The starting design is a 94-residue helical minibinder set against a mostly helical face of its target, a ROK family protein from Bacillaceae.

Target sequence: MFCFFAEYAPLTTISILTSNGDVKASRKVFVSKETFVNDLTEKMVELSHEQGLYHNDVFAIGVVVDAEEMLGRESQEQLQKDLEASFGFPSVVDSDKDFVQKKLLQNAK

Starting binder: GLSAAVRRFVRELLRAVREGGGEGPSEEARRAARSRRARARSKPLGEDSINSPFDAYSYLYALYPRLYEKAKTLSNAELQAVVEYLKARRAARQ

Co-folded model of the target and the binder:
């Protein structure tokens, strides 16, 4: 089982992590603020399939971003709901990278 | 109702599924898609497994790359409508 990890920036870093937190794959992609969730979903599909993984192999997504300041979202909670609707599994959103990684790995157990 | 874009997309998808293949991918792409499907460990890829936009993109990217490119031109709402249509269709088949 694997999880997705994204760090928002002008070039967003997306990664696939093992249940131990090791990086299986990583790349930098453009993700528009206005279509963030859909763009991220597309890019994660492309990365995962290049790694021989399908939707049943992924259990969660973590996104490092300040949802209000960087994406103009009403709240972090709303971004989590949108991510969960798009991906179909739990999400963790926070501006603190270490917090996101820690929570994702707790979900792996 | 569904929008014209959503209806056309679903029609094209269901037609492609009935005809048993991608919309003319290269031999390399077809071989790669079969290899990816053979390596799936949790459950088979199929339209019946589509419950989210991520599932839809994953399915289309693997098996119907031309439709994947068309799906990327749909709005978020249109893609969600495709997903909901497929779920409803599945529920109605027995």

From the binder's third helix, Phe54 reaches into a hydrophobic patch that includes target Phe4, Val45 and Phe87, while Tyr57 and Tyr61 lie along a target helix bearing Glu42 and Glu46. The binder's preceding loop runs past target Tyr54 and His55. All structures and binding effects here come from computation, not from measurement.

## Positions 41 and 49

Does changing binder arginine 41 to alanine and serine 49 to glutamate hurt binding? No, the pair is predicted to help, and becomes the running best. Position 41 has no stable target contact either way, and Glu49 gives up the serine's hydrogen bond to target His55. Binder Pro44 now rests on target Tyr54, so the loop may settle better, though neither mutation can be credited alone.

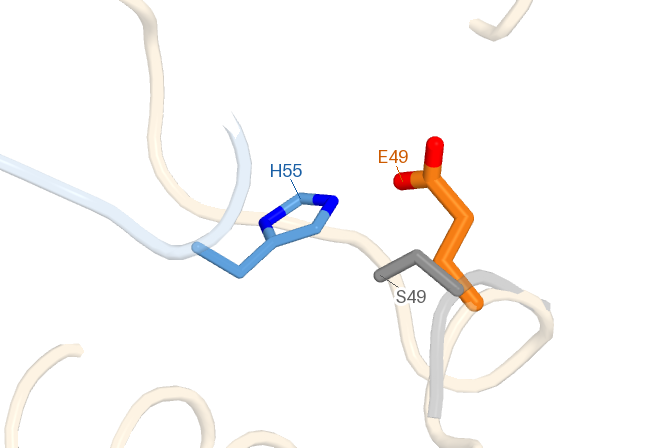
Serine 49 to glutamate near target His55, with the old side chain gray, the new one orange and the target's residues blue. In every panel, a dashed line is a polar contact in that particular model; the text goes by what most predictions agree on, which may be fewer bonds.

## Positions 30 and 53

Do arginine 30 to glutamine and proline 53 to lysine cost the binder anything? Yes, predicted binding falls sharply, and both are dropped. Binder Arg30 has no lasting contact, while Pro53 sits against target Ser86. The variant cannot be placed reliably on the target, leaving no new contacts to explain the loss.

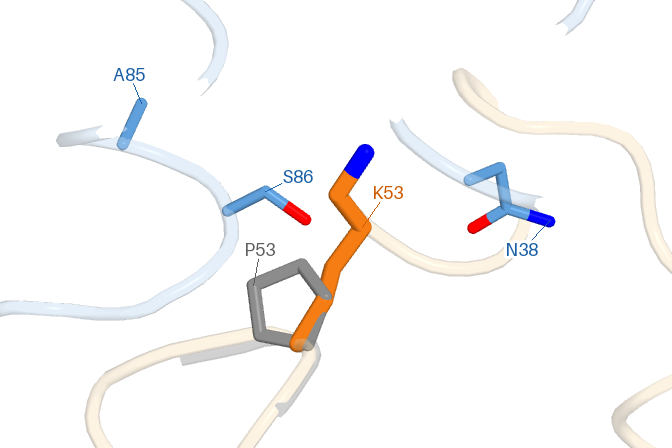
Proline 53 to lysine, with target Asn38, Ala85 and Ser86.

## Positions 30 and 62

What do binder arginine 30 to lysine and alanine 62 to leucine do to the modelled strength of the complex? Nothing notable, so the running best stands. Position 30 remains unengaged. Ala62 grazes target His49, and the longer leucine reaches target Tyr54 without evident benefit.

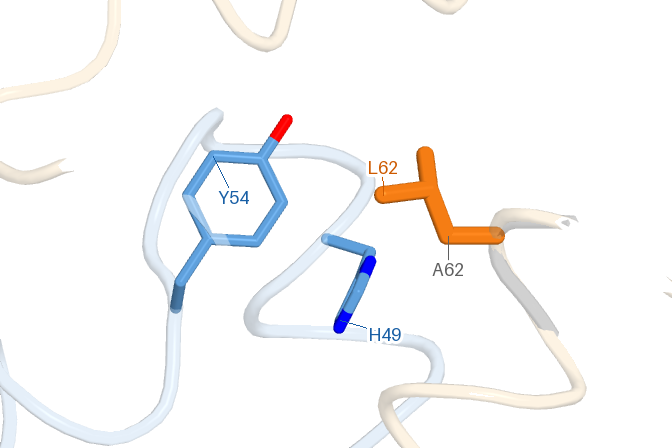
Alanine 62 to leucine, with target His49 and Tyr54.

## Positions 45 and 53

In what direction, if any, do binder leucine 45 to tyrosine and proline 53 to glutamine move predicted binding? Steeply downward, and neither is kept. The original residues lean on target His55 and Ser86 respectively, but the variant finds no convincing way to dock. Proline restricts the backbone, and losing it may unsettle the start of the third helix, although the tyrosine could also be responsible.

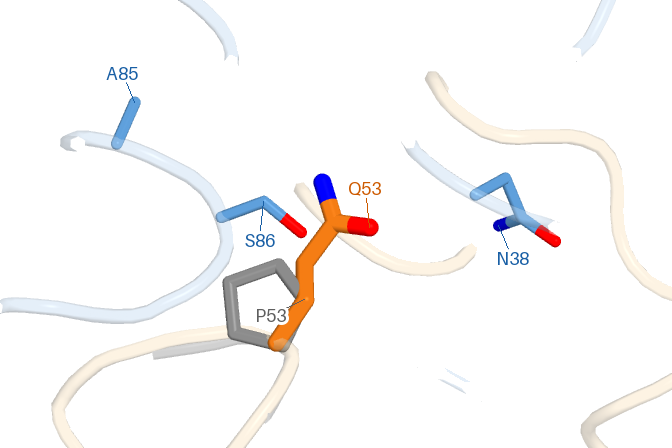
Proline 53 to glutamine, with target Asn38, Ala85 and Ser86.

## Positions 62 and 72

What is the call on binder alanine 62 to glutamine with lysine 72 to arginine: keep, cut or indifferent? Indifferent: computed binding is flat, and the running best stays. Gln62 reaches target Tyr54, as leucine does. Arg72 keeps the contact with target Glu42 and adds a salt bridge to it, but lies near the positive charge of target Lys43, which may cancel the benefit.

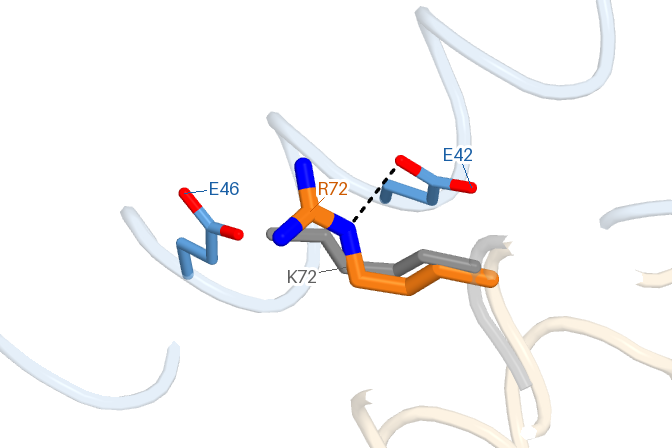
Lysine 72 to arginine, with target Glu42 and Glu46.

## Positions 44 and 53

Consider binder proline 44 to isoleucine and proline 53 to histidine. Do they raise, lower or preserve binding? They lower it greatly in the prediction, and are discarded. The prolines rest on target Tyr54 and Ser86 respectively, and without them no trustworthy bound structure emerges. Suspicion of position 53 grows, though again a second mutation clouds the matter.

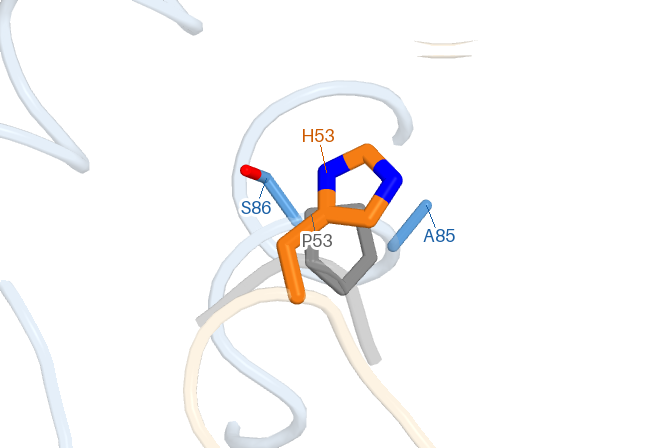
Proline 53 to histidine, with target Ala85 and Ser86.

## Position 57

Is binder tyrosine 57 to methionine harmful? No, predicted binding improves, making this the running best. The tyrosine hydrogen-bonds to target Asn38 and lies against Thr41, Glu42 and Val45, whereas methionine only brushes Val45. Binder Phe54 also loses target Phe89, and binder Asn76 no longer rests on target Asn38. Lost contacts do not explain a gain, but perhaps a flexible side chain is easier to fit here than a broad ring.

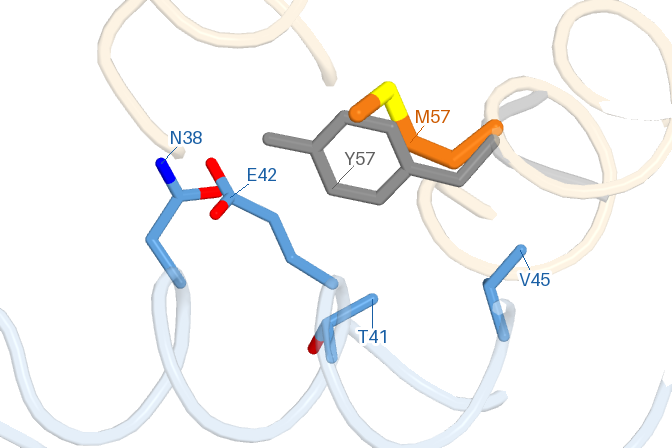
Tyrosine 57 to methionine, with target Asn38, Thr41, Glu42 and Val45.

## Positions 36 and 45

Is there a price for binder arginine 36 to tyrosine and leucine 45 to serine? No, modelled binding holds, though the pair is not adopted. Tyr36 stays against target Tyr54, adds His49 and shifts its hydrogen bond from Tyr54 to His55, while Ser45 loses the leucine's contact with target His55. Binder Arg39 gains a salt bridge to target Asp57 as binder Ser42 and Pro44 lose contacts, so the trades may simply balance.

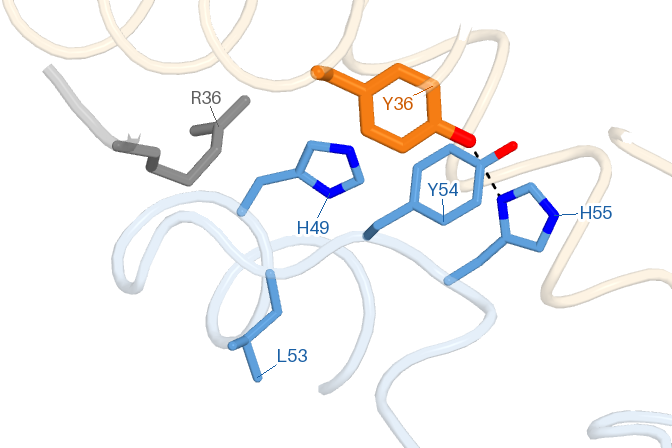
Arginine 36 to tyrosine, with the old binder laid onto the new pose beside target His49, Leu53, Tyr54 and His55.

## Position 76

What does binder asparagine 76 to phenylalanine do to the complex? It is predicted to weaken it severely, and is left out. Asn76 hydrogen-bonds to target Ser86 in the running best, while the ring finds no stable partner. Contacts also reshuffle along the binder's loop. In this setting, the mutation appears to surrender a polar contact without replacing it.

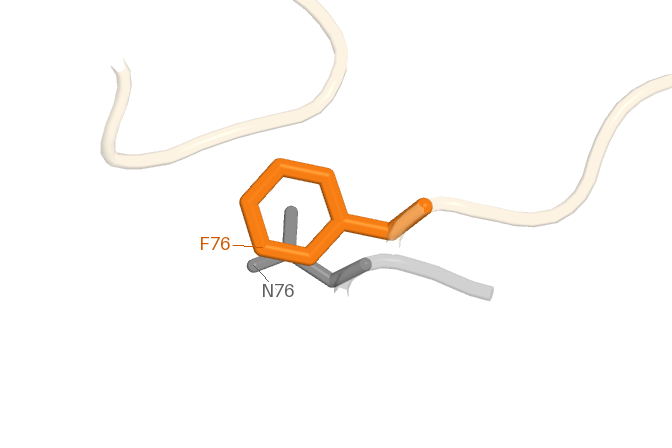
Asparagine 76 to phenylalanine, with the old binder laid onto the new pose and no target residue close enough to draw.

## Position 79

Which way, if any, does binder leucine 79 to arginine move expected binding? Upward, and it joins the running best. Leucine only skims target Asn38, but arginine lies against both Asn38 and Glu42 and forms a salt bridge with the latter. Binder Lys72 also pairs with target Glu46, although binder Asn76 loses its bond to target Ser86. Positive charge seems to suit this acidic stretch.

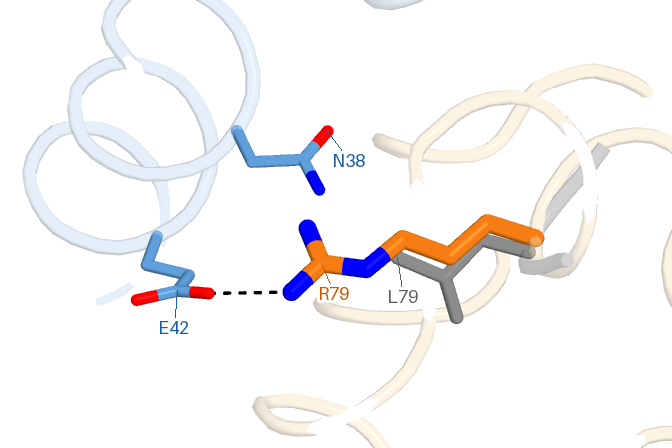
Leucine 79 to arginine, with target Asn38 and Glu42.

## Position 43

Keep, cut or indifferent on binder lysine 43 to arginine? Indifferent: predicted binding is level, so lysine stays. Both side chains are positive and make only glancing contact with target Tyr54. Binder Phe54 regains target Phe89, to no noticeable effect.

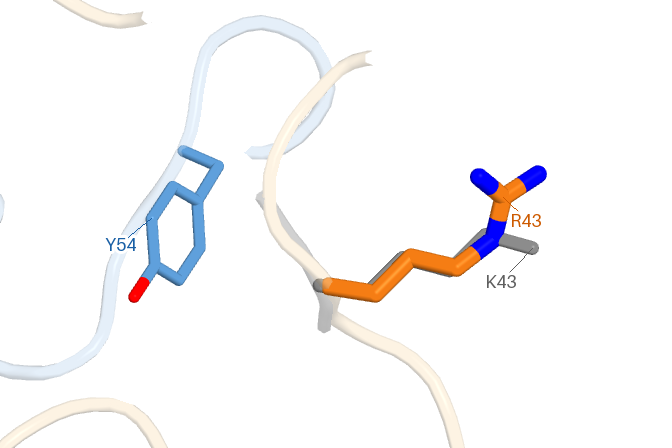
Lysine 43 to arginine, with target Tyr54.

## Positions 45 and 76

Take binder leucine 45 to valine together with asparagine 76 to phenylalanine. Is binding raised, lowered or preserved? The prediction is that it rises, and both carry forward. The valine keeps the leucine's contact with target His55. Where Asn76 grazes target Asn38 and Ser86, Phe76 settles against target Val37 and Asp82.

The same phenylalanine fares badly in the earlier variant. Now, with Arg79 in place, the asparagine has no hydrogen bond to lose, and the ring finds a surface to cover. The reversal could come from Arg79, the valine or both.

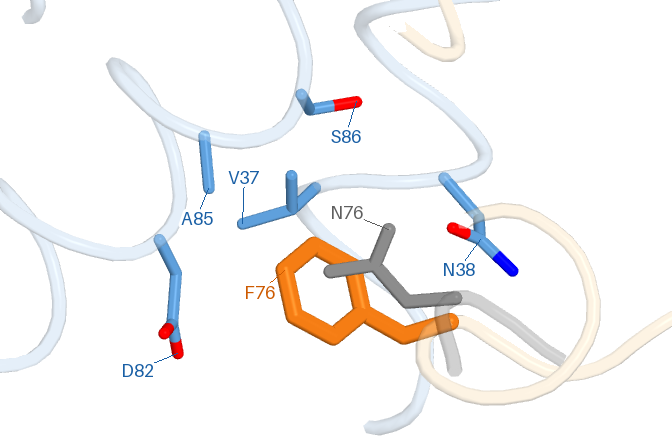
Asparagine 76 to phenylalanine, with target Val37, Asn38, Asp82, Ala85 and Ser86.

## Positions 61 and 72

Do binder tyrosine 61 to methionine and lysine 72 to histidine hurt? Yes, computed binding suffers, and both are rejected. Met61 covers target Val45, Glu46 and His49, as the tyrosine does. His72 hydrogen-bonds to target Glu42 but lacks the salt bridge to Glu46, and binder Tyr68 loses contacts with both glutamates. Histidine is mostly uncharged at neutral pH, a plausible cause, though the missing tyrosine ring may matter too.

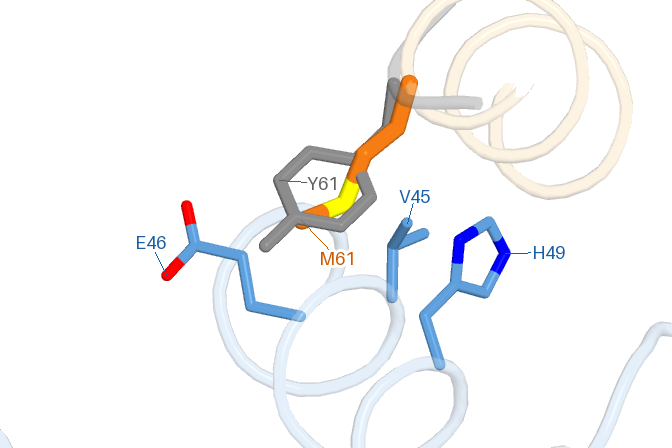
Tyrosine 61 to methionine, with target Val45, Glu46 and His49.

## Positions 47 and 80

Does the binder lose anything through glutamate 47 to phenylalanine and glutamine 80 to leucine? No, it gains predicted binding, and this variant becomes the running best. Before and after, position 47 has no stable partner and position 80 only just reaches target Ala85. Binder Phe76 adds target Ser86, but the mutated residues' own contacts do not explain the gain.

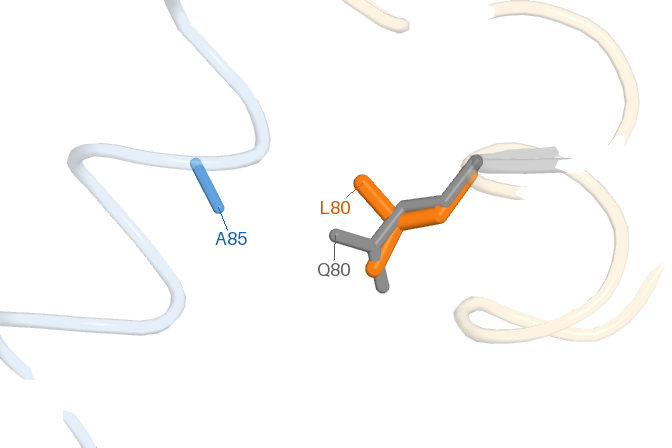
Glutamine 80 to leucine, with target Ala85.

## Positions 42 and 53

How do binder serine 42 to leucine and proline 53 to tyrosine affect the modelled complex? They weaken it, and are set aside. Ser42 hydrogen-bonds to target Asp57 and the backbone of Gly52, while leucine, lacking a hydroxyl, merely brushes target Tyr54. Tyr53 trades the proline's packing against target Ser86 for a backbone hydrogen bond. Either mutation could account for the decline.

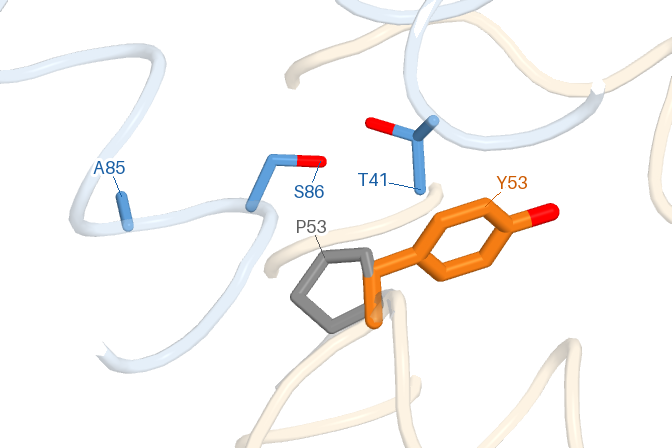
Proline 53 to tyrosine, with target Thr41, Ala85 and Ser86.

## Position 68

In what direction does binder tyrosine 68 to phenylalanine move binding? In the prediction it stays put, and so does the running best. Removing the hydroxyl ends hydrogen bonds to target Glu46 and the backbone of Glu42, leaving light contact with those residues and target Val45. These bonds apparently add little, perhaps because water can replace them.

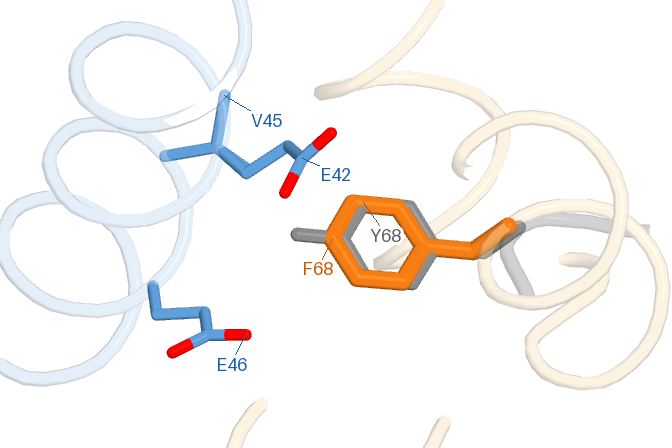
Tyrosine 68 to phenylalanine, with target Glu42, Val45 and Glu46.

## What this target wants

The best design overall carries binder Ala41, Val45, Phe47, Glu49, Met57, Phe76, Arg79 and Leu80. It is predicted to bind far better than the start, with a confidently modelled interface.

Final binder: GLSAAVRRFVRELLRAVREGGGEGPSEEARRAARSRRARAASKPVGFDEINSPFDAMSYLYALYPRLYEKAKTLSFAERLAVVEYLKARRAARQ

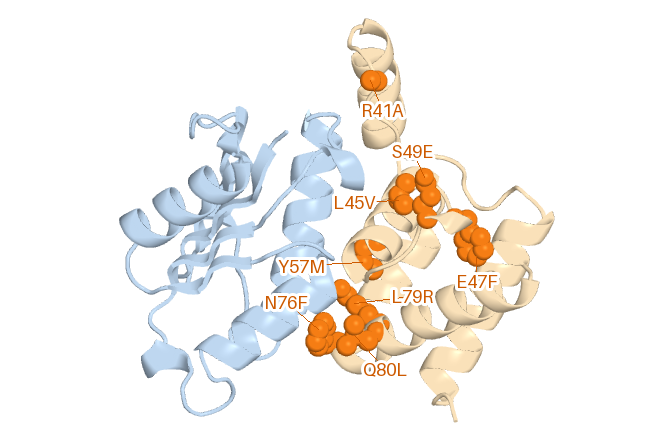
The final complex, with the target pale blue, the binder pale orange and side chains that differ from the start as orange spheres.

The predictions favor a hydrophobic center, with binder Phe54 among target Phe4, Met44, Val45 and Phe87, and binder Tyr61 across target Val45, Glu46 and His49. Phe54 is never mutated, so its role is inferred from contacts. Beside it, Pro53 looks worth keeping, since every variant replacing it does worse, though always with a second mutation. At binder position 57, methionine is preferred to tyrosine.

Around that center, they favor positive side chains at binder positions 72 and 79, facing target Glu46 and Glu42, and a small hydrogen-bonding residue at binder position 42, facing target Gly52 and Asp57. Binder Phe76 appears to suit only when it can rest near target Val37 and Asp82. Extra bulk at binder position 62 and the hydroxyl at 68 show no clear benefit. The predictions argue against giving up a salt bridge to the acidic helix, or trading a hydrogen bond for a large hydrophobic side chain with nothing to rest on.